Biochemist: Which surface does this antibody Fv cover on its target, the ACB domain-containing protein from Aphanomyces?

Target: MPPLEKDAFEEVVASHLSGWTPATTPSNADKLKLYALFKQGTVGDNKSSRPGVFDVAGRAKWDAWASKKGLTKQAAQEAYVAEIARQKSVYKSKL

Starting Fv: VH: EVKLVESGGGLVKPGGSLKLSCAASGFTSTAYISSWVRQTADKRLEWVASILSDGIINYSGSVKGRFTISRDIARNILYLQMSSLRSEDTAMYYCARSRVVKPGDNYWGQGTLVTVSA VL: DVVVTQTPLSLPVSLGDQASISCRSSQSLLNIYDTNVLEWYLQKPGQSPKLLIYKASNRASGVPDRFSGSGSGTDFTLKISRVEAEDLGVYYCFQSLHFPWTFGGGTKLEIK

Structural biologist: VH lies along the target's N-terminal loop and the following helix, including acidic D7, E10 and E11. VL reaches target L17, Y35, F38, K61 and Y80. Numbering is sequential along each chain, not a standard antibody scheme. Every structure and effect here is computed, not measured.

Biochemist: How would binding shift with VH T28P, VH I56L and VL I32T?

Structural biologist: It would probably weaken sharply. No reliable pose emerges. In the baseline, our best design so far, VH T28 makes a backbone hydrogen bond to target K6, VH I56 touches S15 and G19, and VL I32 touches L17. Any of the substitutions could be responsible.

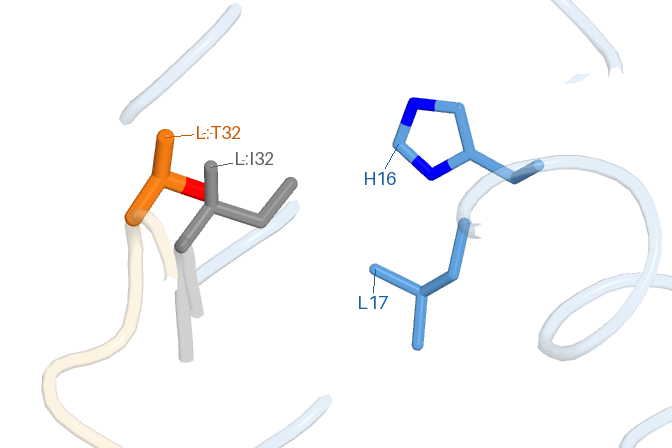
VL I32T near target H16 and L17, overlaid on the earlier pose, with the old side chain gray, the new orange and target residues blue. The close-ups each come from a single predicted structure, whose polar contacts are dashed; the text follows the consensus of the predictions, so the two can differ.

Biochemist: Is VL N31P likely to hurt?

Structural biologist: Yes, it likely does. The asparagine only grazes target L17, but with proline, neighboring VL I32 loses its L17 contact. Proline may distort CDR-L1.

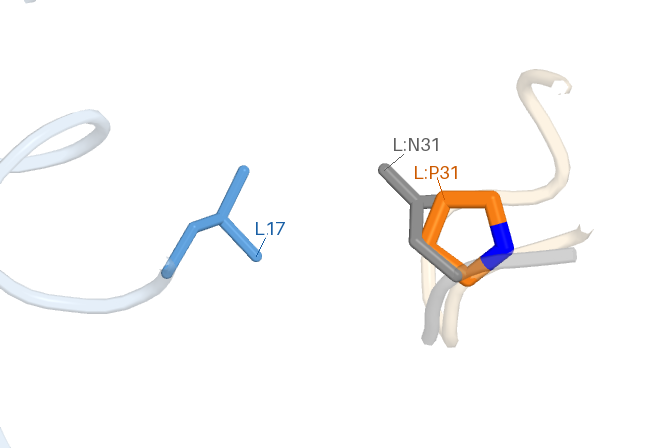
VL N31P near target L17.

Biochemist: Better, worse or tie for VH T28Y, VH D54I and VL Y33F?

Structural biologist: Predicted far worse, with no dependable pose. The substitutions remove groups that hydrogen-bond to the target: the VH D54 carboxylate to S15, and the VL Y33 hydroxyl to H16 and Y80. Their separate costs are unknown.

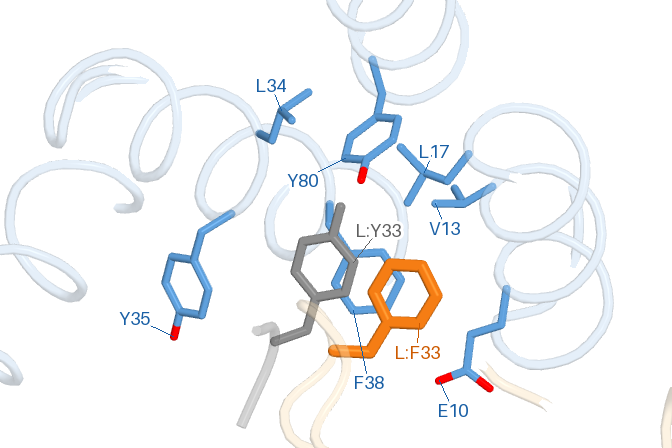
VL Y33F among target L17, Y35, F38 and Y80.

Biochemist: What would VL F99I do to binding?

Structural biologist: Probably little, so the baseline stays. This CDR-L3 position loses its contact with target S18, as does VH L52, suggesting those contacts contribute little.

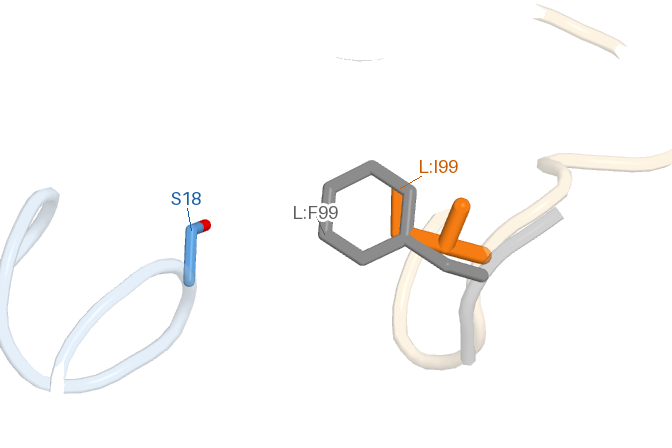
VL F99I near target S18.

Biochemist: Would VH I33T, VH V100F and VL F99S harm the interaction?

Structural biologist: No, they should help, and this variant becomes the baseline. In CDR-H3, valine touched target A14, whereas phenylalanine reaches V13, L17 and F38, and its backbone bonds to E10. The other two new residues make no lasting contact. CDR-H1 also trades hydrogen bonds to D7 for contacts with L4 and E5. Filling a hydrophobic patch may help, but no substitution is isolated.

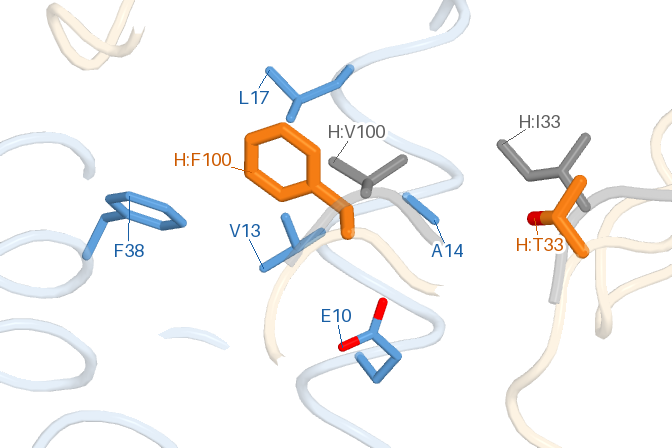
VH V100F and I33T, with target E10, V13, A14, L17 and F38.

Biochemist: How would you tag VH T28I with VH V101Y?

Structural biologist: Worse, by prediction. Both positions keep their backbone hydrogen bonds, but tyrosine loses the valine's packing against target F9, E10 and V13. The ring may be too large there.

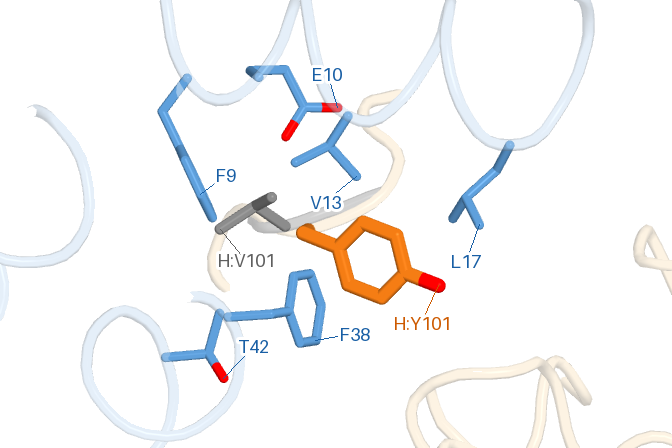
VH V101Y near target F9, E10 and V13.

Biochemist: How would binding respond to VH F100V and VL S99L?

Structural biologist: It would likely weaken. Valine returns to target A14, giving up V13, L17, F38 and the E10 backbone bond, while VH K102 loses its links to D7 and E10. The leucine makes no stable contact. A looser CDR-H3 may explain it.

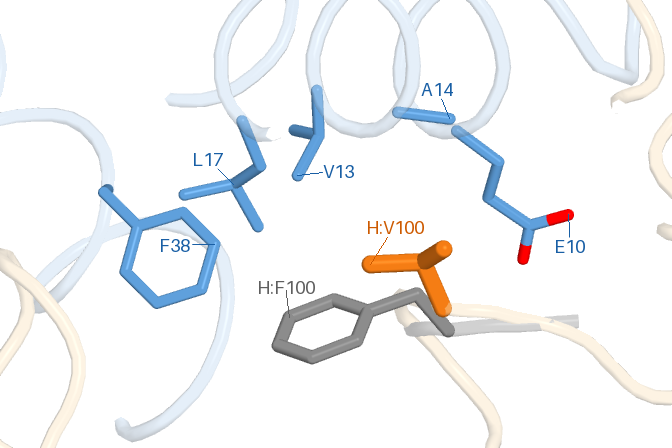
VH F100V near target V13, A14, L17 and F38.

Biochemist: Are VH S53E, VH F100I and VL D34E likely to hurt?

Structural biologist: Yes, severely, with no trustworthy pose predicted. VH S53 bonds to target E11, which a glutamate could repel. VL D34 bonds to Y35 and forms a salt bridge with K61, a geometry that extra length might upset. The VH F100 ring also goes, so the cause is unresolved.

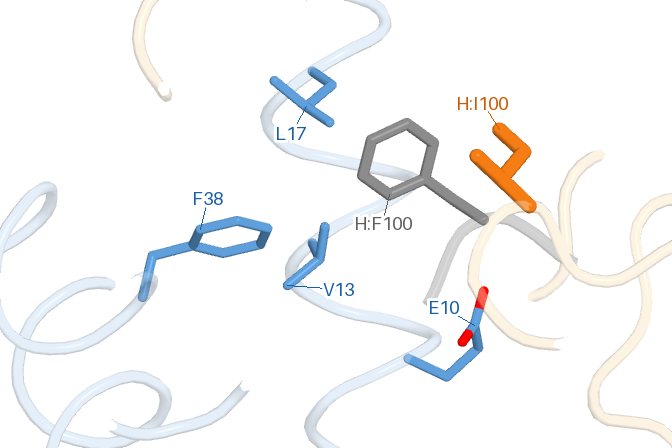
VH F100I overlaid on the earlier pose, near target V13, L17 and F38.

Biochemist: Your tag for VH T30M and VH L52Y?

Structural biologist: Predicted worse. Tyrosine adds target S18 to the leucine's A14 contact, but methionine gives up the threonine's packing on L4 and backbone bond with E5. That loss may outweigh the gain.

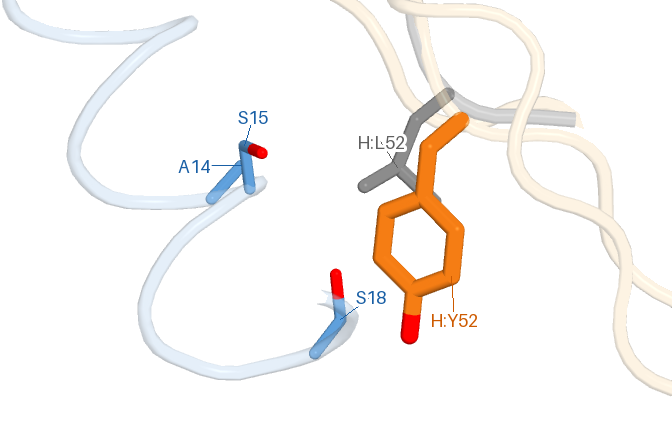
VH L52Y near target A14, S15 and S18.

Biochemist: Where would VH T28E, VH F100W and VL I32L take binding?

Structural biologist: Probably downward. Tryptophan keeps the phenylalanine's contacts, but the glutamate loses the backbone bond with target E5, VH T30 leaves L4, and the leucine slips off L17. The trouble may lie outside CDR-H3.

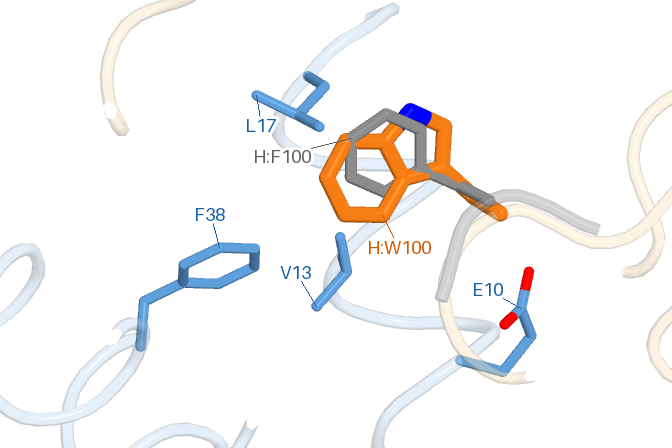
VH F100W with target E10, V13, L17 and F38.

Biochemist: Would VH A31S and VL S99H hurt?

Structural biologist: No, they should help, and both enter the baseline. Alanine only rested against target E10, while serine hydrogen-bonds to the D7 backbone and to E11. A small donor plausibly suits this acidic patch. The histidine has no persistent contact, though an indirect contribution is possible.

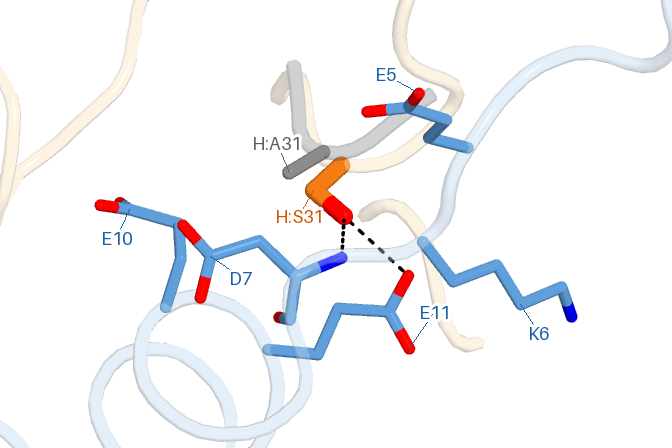
VH A31S near target D7, E10 and E11.

Biochemist: Better, worse or tie for VL I32E?

Structural biologist: Predicted better, so it joins the baseline. Glutamate keeps the packing against target L17 and adds a hydrogen bond to H16. Its carbon stem and polar tip seem to suit that mixed surface.

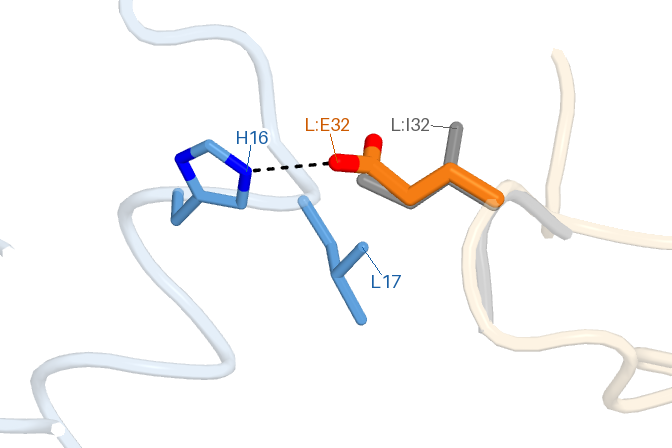
VL I32E beside target H16 and L17.

Biochemist: How would binding change with VH F100H and VL D34M?

Structural biologist: It would likely weaken greatly, and no convincing pose remains. Histidine brings polarity to the hydrophobic patch at target V13, L17 and F38, and methionine cannot form the K61 salt bridge. Either could matter.

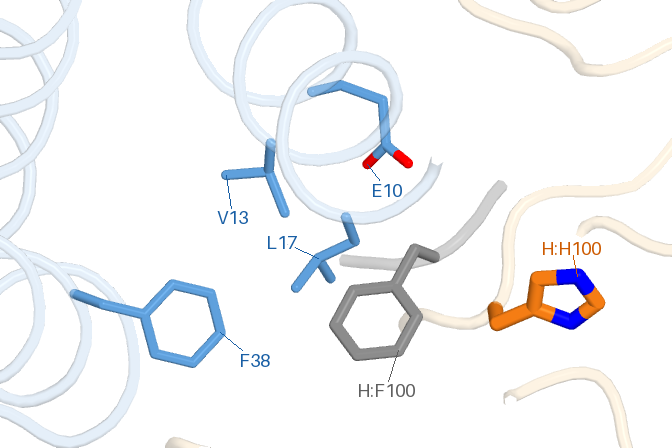
VH F100H overlaid on the earlier pose, near target V13, L17 and F38.

Biochemist: Any likely harm from VH I56Q, VL E32R and VL Y33F?

Structural biologist: Yes, binding is expected to suffer. Glutamine swaps packing for a hydrogen bond at target S15, and arginine still bonds to H16 but loses L17. Phenylalanine keeps much of the tyrosine's packing without its bonds to H16 and Y80. The CDR-L1 losses are the plausible cause.

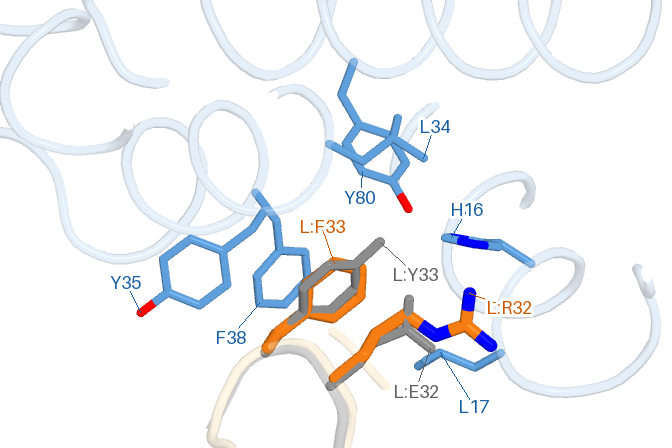
VL Y33F and E32R among target H16, L17, Y35, F38 and Y80.

Biochemist: How do you tag VH D54S?

Structural biologist: A predicted tie, leaving the baseline unchanged. Serine loses the hydrogen bond to target S15, so that bond appears dispensable.

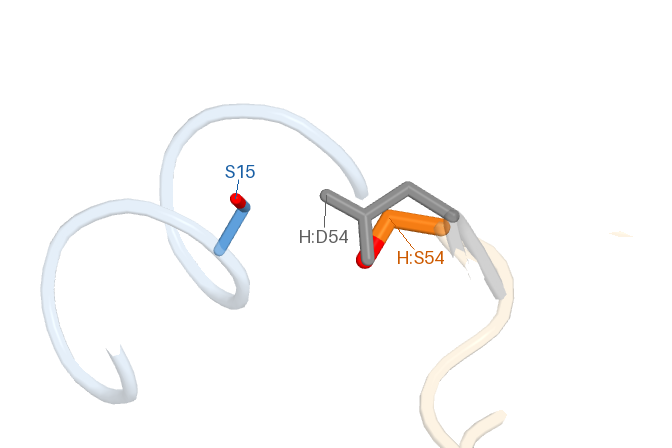
VH D54S near target S15.

Biochemist: How would binding shift with VL E32G?

Structural biologist: It would probably fall steeply. The contacts with target H16 and L17 vanish, and glycine merely brushes P22, P26 and K31. VL D34 also loses its bond to Y35. Without this side chain, CDR-L1 may lose its positioning.

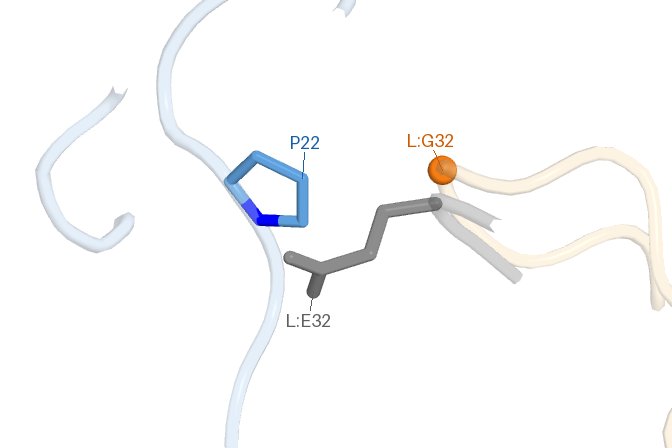
VL E32G near target P22, with the old binder overlaid on the new pose.

Biochemist: Are VH N58H, VH F100V and VL T35I likely to hurt?

Structural biologist: No, they should help, and all are kept. Histidine, like asparagine, only skims target S18. Valine again trades V13, L17 and F38 for A14, but this time keeps the E10 backbone bond. Isoleucine packs against F38, which threonine hardly reached, perhaps compensating for the missing ring. VH S53 and D54 gain bonds to E11 as VH S31 loses its own. The credit cannot be divided.

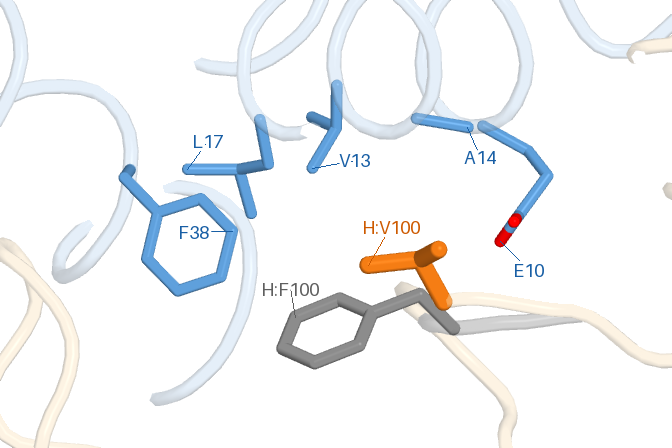
VH F100V with target E10, V13, A14, L17 and F38.

Biochemist: Which design is best overall?

Structural biologist: That last variant, predicted to be far better than the start, with a confidently modelled interface. It carries VH A31S, I33T and N58H, and VL I32E, T35I and F99H, with VH V100 restored.

Final Fv: VH: EVKLVESGGGLVKPGGSLKLSCAASGFTSTSYTSSWVRQTADKRLEWVASILSDGIIHYSGSVKGRFTISRDIARNILYLQMSSLRSEDTAMYYCARSRVVKPGDNYWGQGTLVTVSA VL: DVVVTQTPLSLPVSLGDQASISCRSSQSLLNEYDINVLEWYLQKPGQSPKLLIYKASNRASGVPDRFSGSGSGTDFTLKISRVEAEDLGVYYCFQSLHHPWTFGGGTKLEIK

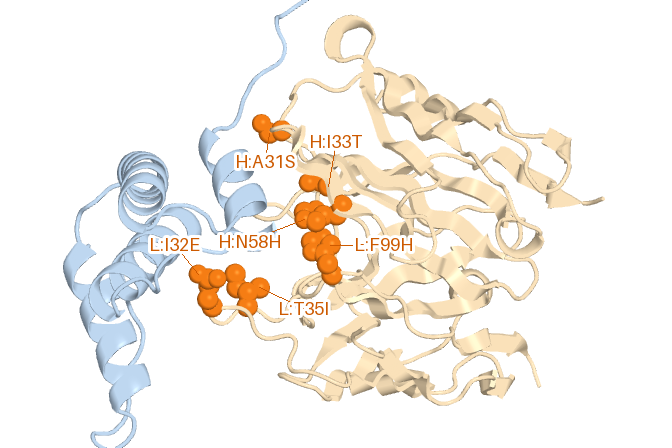
The final complex, target pale blue and binder pale orange, with side chains that differ from the start as orange spheres.

Biochemist: So what does this target want from a binder?

Structural biologist: In VH, the predictions favor threonines at 28 and 30 along target L4 and E5, small hydrogen-bond donors at 31 and 53 facing the acidic patch, and a compact valine at 101 against F9 and V13. CDR-H3 backbone bonds to E10 recur in the improved designs, and covering F38 seems useful, whether through VH F100 or VL I35.

In VL, they favor glutamate at 32 for target H16 and L17, tyrosine at 33 among Y35, F38 and Y80, and aspartate at 34 for K61. VH 54 and VL 99 tolerate some change. The clearest things to avoid are VL P31 and VL G32. Bulk at VH 101, acid at VH 53 and replacing VL Y33 or D34 also look unfavorable, though those appear only alongside other substitutions.